Side chains at the interface of a DUF4037 minibinder

A phenylalanine on one of the target's helices, ringed by binder side chains and flanked by lysines and glutamates, was the landmark of this site. The target was a DUF4037 domain-containing protein from an uncultured Anaerosporobacter species, and the binder a 65-residue minibinder that met it with two helices.

Target sequence: MLFNLRDNTSEQYYPQNLWKKTLLTQLKQLILEDYFELLKSVKRNNFAESNILYGNVLSGIYHIAFIMTQSYYPWRTHLVWAFNNLDISKSKLGKYIELLLCEYDWNKRVEILHDIIEFLKDYIRRNDLLPEVNLFSEDLENELIWSERLSAWNNPKWKDFVLEKQEEAVKNGYSHSEFWVWSLWS

Starting binder: MSEEEELEAYKKQLKGEKKFAKKVKKEVVERLGDEPEVSDPLLDDVDNAEDLIDFRMKRLGVKED

The predicted pose of the binder on its target:
């Protein structure tokens, strides 16, 4: 309740380009990193690693659901409750998550997770949330990488500065802040 | 911890994060301001963070120190 402030328009939530950047960053993390690594871990029967990656994938799905519906991230103890109050929880996404949480076979889990990812991409397309990005491209990895112009990431001065500030954030207790793009990659 | 205690801790964190963001912005300008290919994306990131923090503070009635 305290975190989930309803927003009837996108102008009342965040500036339009800010949440689109956040949404795209979370999609890249989910699709290109966490889910991909989970698939490899499951195929290799590395079940301890799979449990860790599974948690990351679930967290990414919940965060994307809040971003897509222009809702604020809840505090850690209220995440599931706040999700259940979103209208999207009453859609196929809610049903997929319920199936997922009762499933213990890794091959079935990754199949359900694929269905969830396809739902998220379709939801974004149907609602025109990322019109500049073709989420159904045959080369989705390339599409997601070049959508933000990632040239700064290859600059050592950028990287050194960001790493320095991440260390300072840890010392100040801000290491898991939802406000920093760089925190989404940790 | 109660929900009230968690909310007050979060409000305190928002104030601290706002100060941190202002410090980071100042450092970007001072240390990297003559290299816009590096500083421009960092300033965008700081501006986005400040906007998110400001919006959350406004919704929760939190004032800057």
């Amino acid at each position: 309740m305290l975190f989930n402030l309803r927003d009837n328009t996108s102008e009342q939530y965040y500036p339009q380009n800010l949440w689109k950047k956040t949404l795209l960053t979370q999609l890249k993390q989910l699709i290109l990193e966490d889910y991909f690594e989970l698939l490899k871990s499951v195929k290799r029967n590395n079940f301890a690693e799979s449990n860790i990656l599974y948690g990351n994938v679930l967290s990414g799905i919940y965060h994307i659901a809040f971003i897509m519906t222009q809702s604020y991230y809840p505090w850690r103890t209220h995440l599931v409750w706040a999700f259940n109050n979103l209208d999207i929880s009453k859609s196929k996404l809610g049903k997929y998550i319920e199936l997922l949480l009762c499933e213990y076979d890794w091959n079935k889990r990754v199949e359900i997770l694929h269905d969830i990812i396809e739902f998220l991409k379709d939801y974004i397309r149907r609602n025109d949330l990322l019109p500049e990005v073709n989420l159904f491209s045959e080369d989705l990895e390339n599409e997601l990488i070049w959508s933000e112009r990632l040239s700064a990431w290859n600059n050592p001065k950028w990287k050194d500065f960001v790493l320095e500030k991440q260390e300072e954030a840890v010392k100040n207790g801000y290491s898991h802040s939802e406000f920093w793009v760089w925190s989404l990659w940790s | 911890m109660s929900e009230e205690e968690e909310l007050e801790a979060y409000k305190k964190q928002l104030k601290g994060e706002k100060k941190f963001a202002k410090k980071v912005k100042k450092e970007v300008v001072e240390r990297l301001g003559d290299e816009p290919e590096v500083s421009d994306p960092l300033l965008d990131d700081v501006d986005n963070a400040e906007d998110l923090i400001d919006f959350r503070m406004k919704r929760l009635g939190v004032k800057e120190d």

All structures and changes in binding were computed, not measured. Each variant was compared with its parent, the best design up to that point. Substitutions always refer to the binder.

When it came to Ile53→Thr, predicted binding stayed about where it was. Ile53, in the second helix, had rested against target Phe179. Threonine made no lasting contact and the binder sat differently, yet the parent was not displaced.

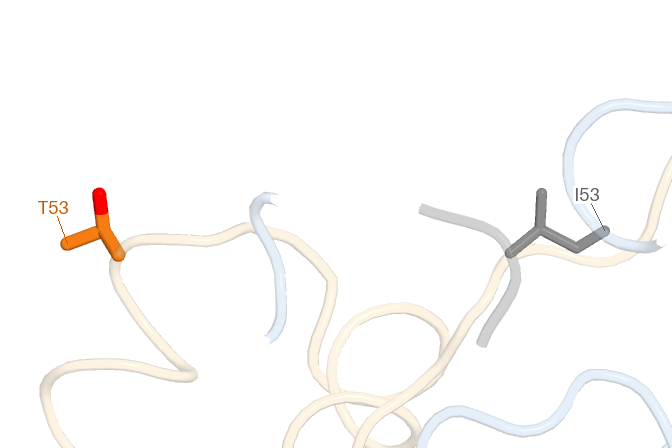
Ile53→Thr, with the old binder laid onto the new pose and no target residue close enough to draw; close-ups show old side chains gray, new ones orange and target residues blue. Here and below, any dashes link polar atoms that lie close in one sampled model; the text follows the consensus of the predictions, so the two can differ.

The Leu14→Ile variant's predicted affinity was much the same as the parent's. Both isomers packed against target Phe179 from the first helix, so the position of the branch seemed to matter little.

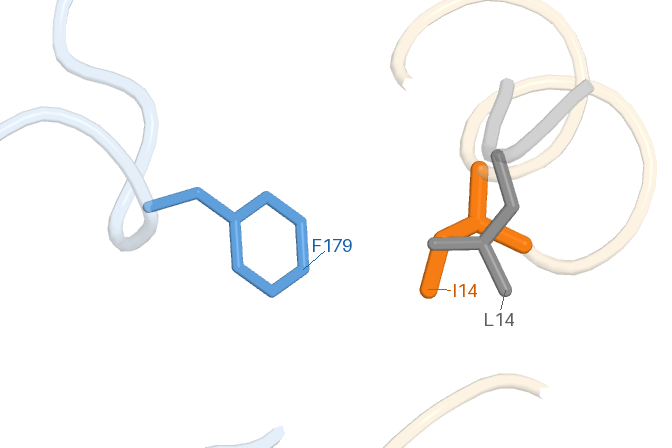
Leu14→Ile beside target Phe179.

With Leu60→Lys, the binder was predicted to perform like the parent. Neither side chain, late in the second helix, held a steady target contact. The pose shifted, trading contacts around target Phe179 and Trp180 without net benefit.

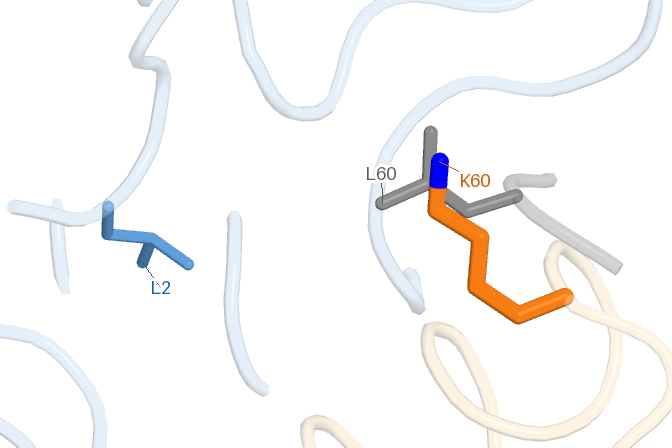
Leu60→Lys near target Leu2.

As for Val28→Ile, predicted binding got better. Both residues packed from the first helix onto the landmark, target Phe161, and isoleucine's extra carbon may have fitted the ring more snugly. The pose also shifted, bringing binder Asp45 and Val46 against target Leu184 and Trp185. This variant became the parent.

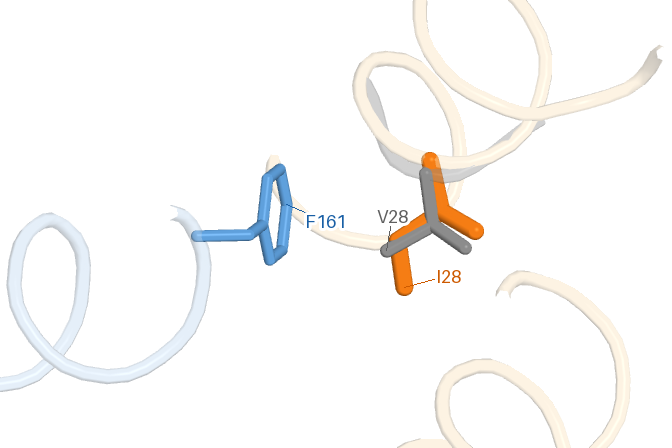
Val28→Ile beside target Phe161.

The Glu27→Lys variant's predicted affinity was far lower. Glu27 had lain against target Phe161 and formed a salt bridge with Lys165. Target Glu164 and Glu168 were also close, so a positive charge might have looked attractive, but no reliable pose emerged. The pairing with Lys165 probably mattered more.

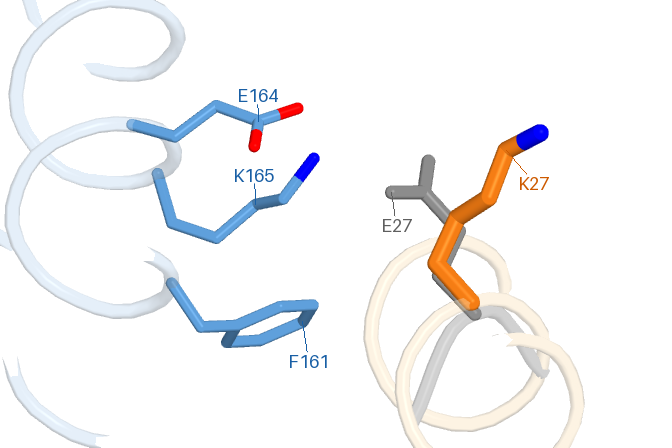
Glu27→Lys, laid onto the parent's pose, with target Phe161, Glu164 and Lys165.

With Tyr10→Trp/Glu27→Lys, the binder was predicted to fall far short of the parent. Tyr10, in the first helix, had packed against target Trp75, but this variant could not be placed with confidence. Since Lys27 alone had done the same, little could be learned about the tryptophan.

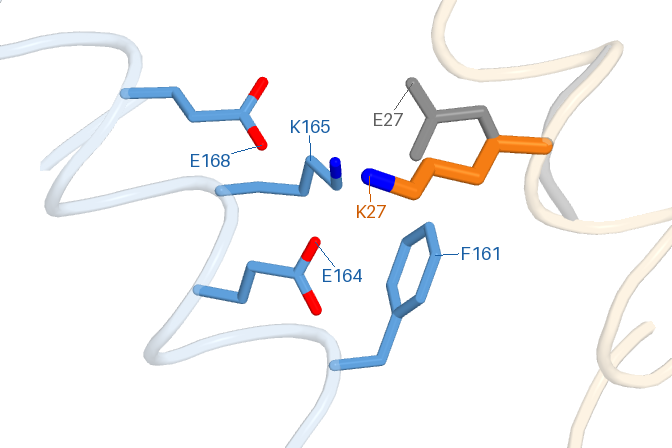
Glu27→Lys in the double variant, laid onto the parent's pose, with target Phe161, Glu164, Lys165 and Glu168.

In the case of Pro41→Val, predicted binding improved. Proline, in the second helix, had only grazed target Ala152, whereas valine packed against both Ala152 and Arg149. Binder Asp44 and Asp45 gained salt bridges to Arg149, and Glu37 a hydrogen bond to target Ser151. Valine probably seated this stretch more closely, and it was carried forward.

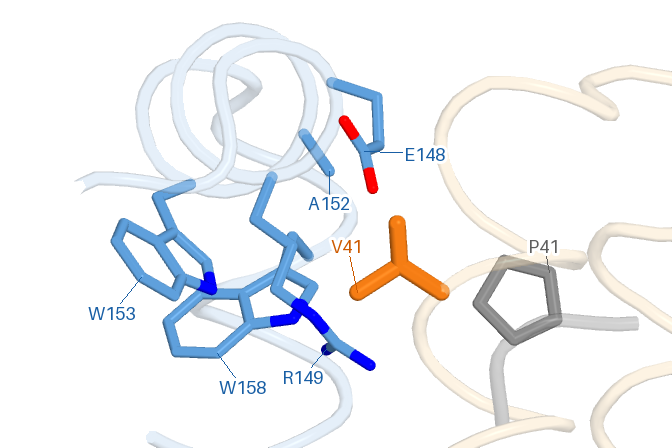
Pro41→Val with target Arg149, Ala152 and Trp158.

The Ala49→Arg variant's computed affinity was much lower than the parent's. Alanine had sat in the second helix against target Phe179 and Leu184. Arginine reached Trp180 and hydrogen-bonded to the Phe179 backbone, but the pose shifted and several newly won contacts with Arg149 and Ser151 vanished. A long, charged side chain apparently fitted this hydrophobic spot poorly.

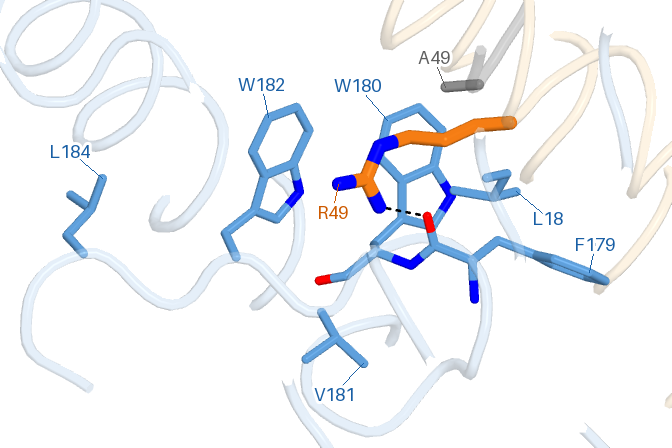
Ala49→Arg among target Phe179, Trp180 and Leu184.

With Glu27→Arg, the binder was predicted to underperform the parent badly. As with lysine, no trustworthy pose was found. Both results suggested that replacing the partner of target Lys165 with a like charge upset the interface.

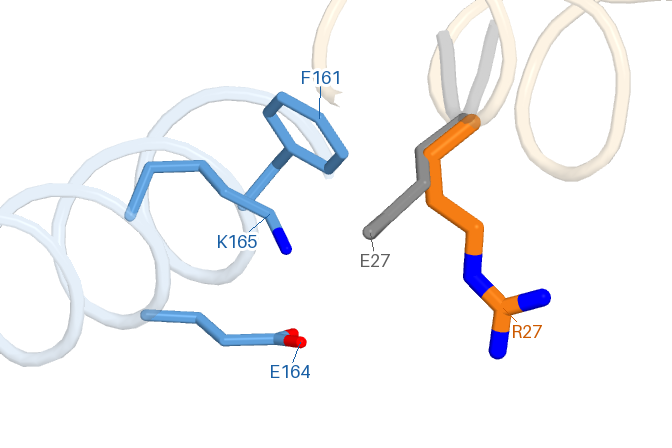
Glu27→Arg, laid onto the parent's pose, with target Phe161, Glu164 and Lys165.

When it came to Glu17→Thr/Val41→Lys, predicted binding got far worse. Glu17, in the first helix, had hydrogen-bonded to target Ser177 and Trp180, while threonine instead met Ser175 and Phe179 in a shifted pose. Lys41 kept target Ala152 but lost Arg149, perhaps through charge repulsion. Neither substitution was tested alone, so the blame could not be divided.

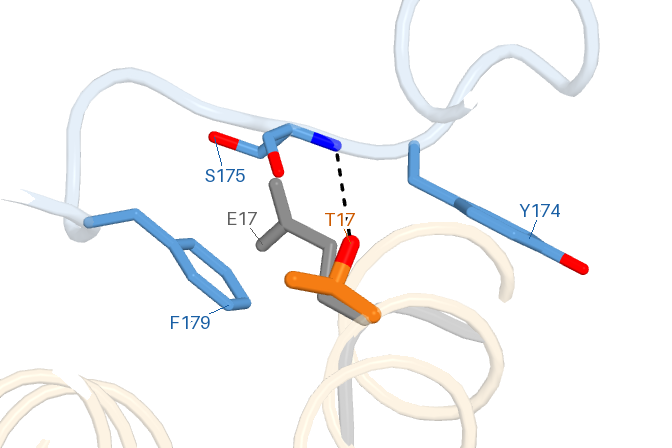
Glu17→Thr, with the old binder laid onto the new pose, beside target Tyr174, Ser175 and Phe179.

The Ala49→Val variant's predicted affinity was lower. Valine kept alanine's contacts with target Phe179 and Leu184 and added Trp180, but binder Glu37 lost its hydrogen bond to target Ser151. Even modest extra bulk seemed unwelcome, and valine also favors helices less than alanine does.

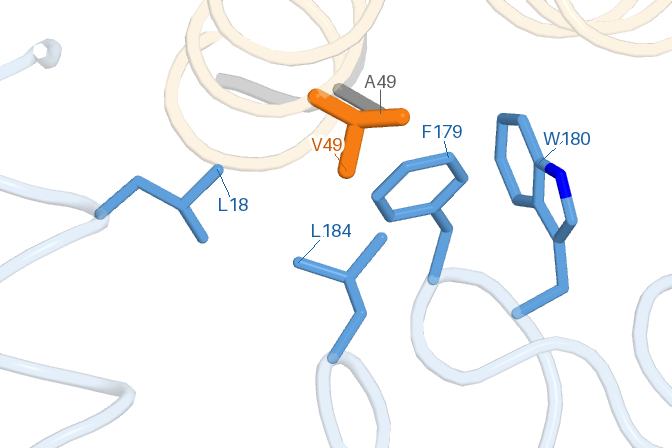
Ala49→Val among target Phe179, Trp180 and Leu184.

With Leu7→Asp, the binder was predicted to outperform the parent. Leucine, early in the first helix, had merely leaned on target Arg6, whereas aspartate formed a salt bridge with it. Binder Tyr10 and Gln13 also gained packing on target Trp75, although some polar contacts farther along the chain were lost. Matching the charge plausibly helped, and Asp7 was kept.

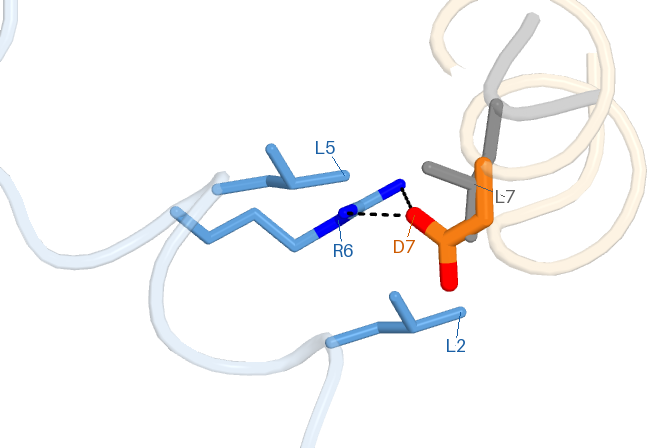
Leu7→Asp with target Leu2, Leu5 and Arg6.

As for Ala49→Met, predicted binding got worse. Methionine extended alanine's packing on target Phe179 and Trp180 to Leu184 and Trp185, while binder Gln13 and Asn48 lost hydrogen bonds. Again a larger residue here touched more of the target without helping, perhaps because it crowded the site.

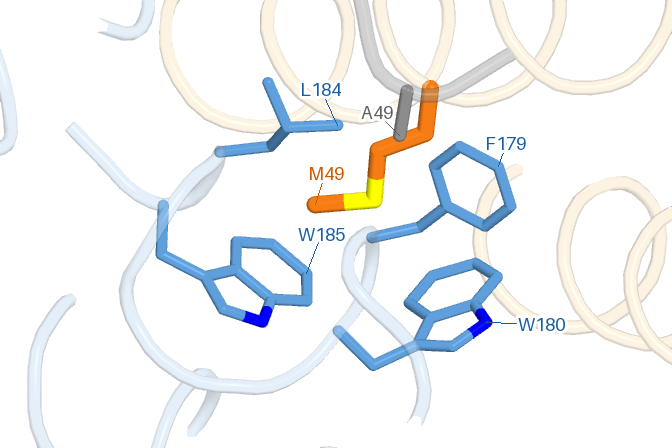
Ala49→Met among target Phe179, Trp180, Leu184 and Trp185.

The Phe55→Tyr variant's expected affinity was about the same as the parent's. Both rings packed from the second helix onto target Tyr13, Tyr14 and Pro15. Tyrosine added hydrogen bonds to the backbone of Gln12 and Tyr13, which may only have replaced bonds to water. Phe55 stayed.

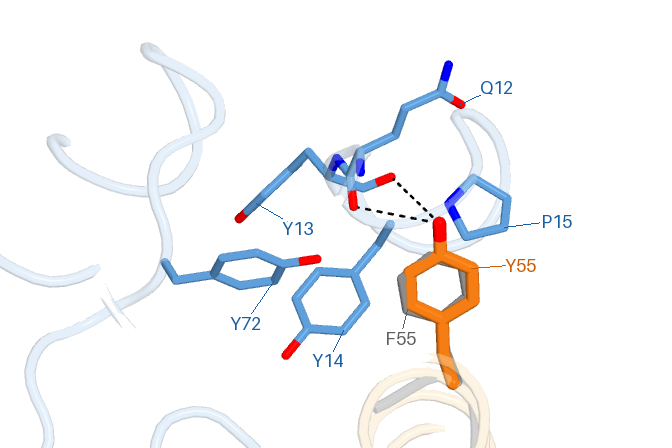
Phe55→Tyr with target Gln12, Tyr13, Tyr14 and Pro15.

With Leu52→Met, the binder was predicted to roughly match the parent. Both second-helix side chains packed against target Tyr14, Leu18 and Phe179, suggesting that either nonpolar shape would serve. Leu52 remained.

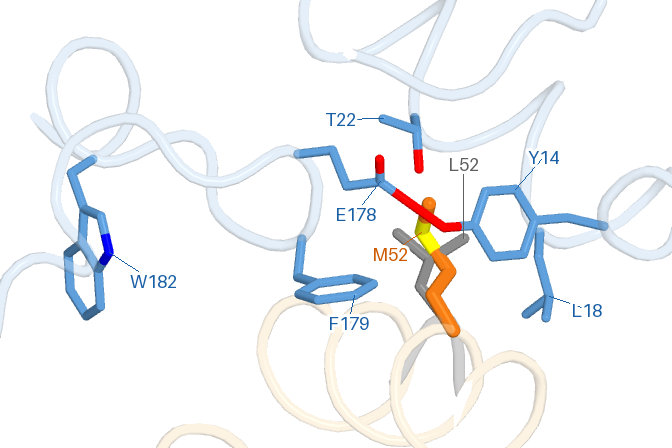
Leu52→Met among target Tyr14, Leu18 and Phe179.

In the case of Tyr10→Leu, predicted binding fell sharply. Leucine failed to keep tyrosine's contact with target Trp75, and binder Gln13 lost its hold on Trp75 too. The broad aromatic ring probably helped anchor this end of the helix.

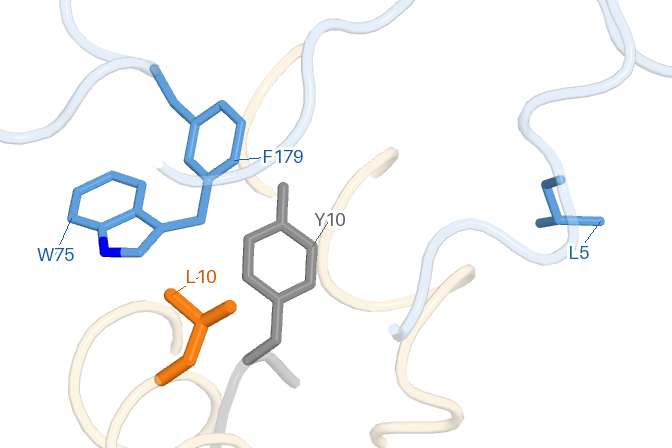
Tyr10→Leu with target Leu5, Trp75 and Phe179.

The Glu6→Tyr/Ala49→Met variant's predicted affinity was higher. Glu6, in the first helix, had scarcely reached target Trp75. Tyrosine packed against Leu2, Trp75 and His78 and hydrogen-bonded to the Trp75 backbone, while binder Glu3 gained contacts with target Met1 and Leu2. Met49 lay against target Phe179, Trp180 and Ser183. Because methionine alone had set this same parent back, the gain most likely came from tyrosine. Both substitutions were carried forward.

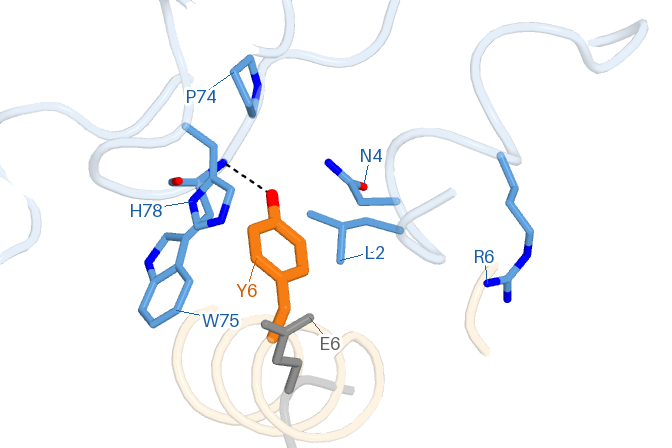
Glu6→Tyr with target Leu2, Trp75 and His78.

With Glu35→Lys, the binder was predicted to do far worse than the parent. Glu35, in the loop between the helices, had formed a salt bridge with target Lys157, which lysine hardly touched and presumably repelled. Distant contacts of binder Arg56 and Leu60 with the target's N-terminal residues also disappeared.

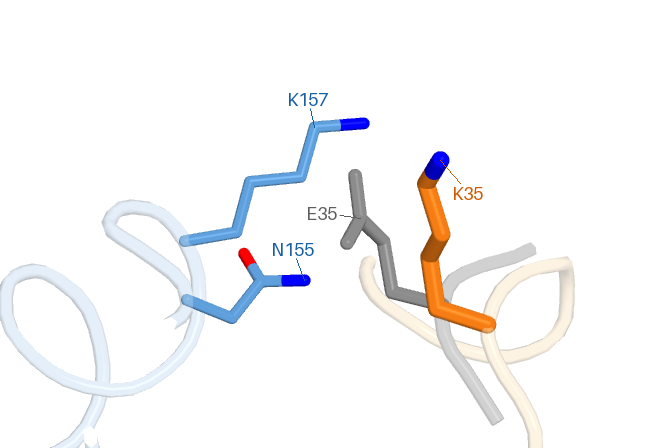
Glu35→Lys with target Asn155 and Lys157.

The best design overall thus carried Glu6→Tyr/Leu7→Asp/Val28→Ile/Pro41→Val/Ala49→Met. Its interface was modelled with confidence, and it was predicted to bind far better than the starting design.

Final binder: MSEEEYDEAYKKQLKGEKKFAKKVKKEIVERLGDEPEVSDVLLDDVDNMEDLIDFRMKRLGVKED

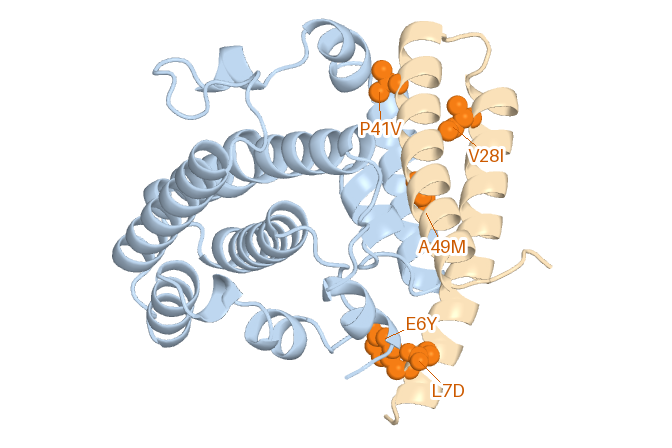
The final complex, with the target pale blue, the binder pale orange and side chains that differ from the start as orange spheres.

For this target, the predictions favored aromatic side chains at binder positions 6 and 10 against target Trp75, isoleucine at 28 against Phe161, and valine at 41 against Arg149 and Ala152. They favored glutamates at 27 and 35, facing target Lys165 and Lys157. Aspartate at 7 was also preferred, although in the final model it touched target Phe3 and binder Glu3 paired with Arg6 instead.

Positions 14, 52 and 55 accepted similar hydrophobic or aromatic residues, and 53 and 60 tolerated polar ones. At 49, alanine beat every larger residue tried alone, even though methionine remained in the final design. Above all, the predictions argued against a positive charge at 27, 35 or 49, leucine in place of the ring at 10, and the pairing of Thr17 with Lys41.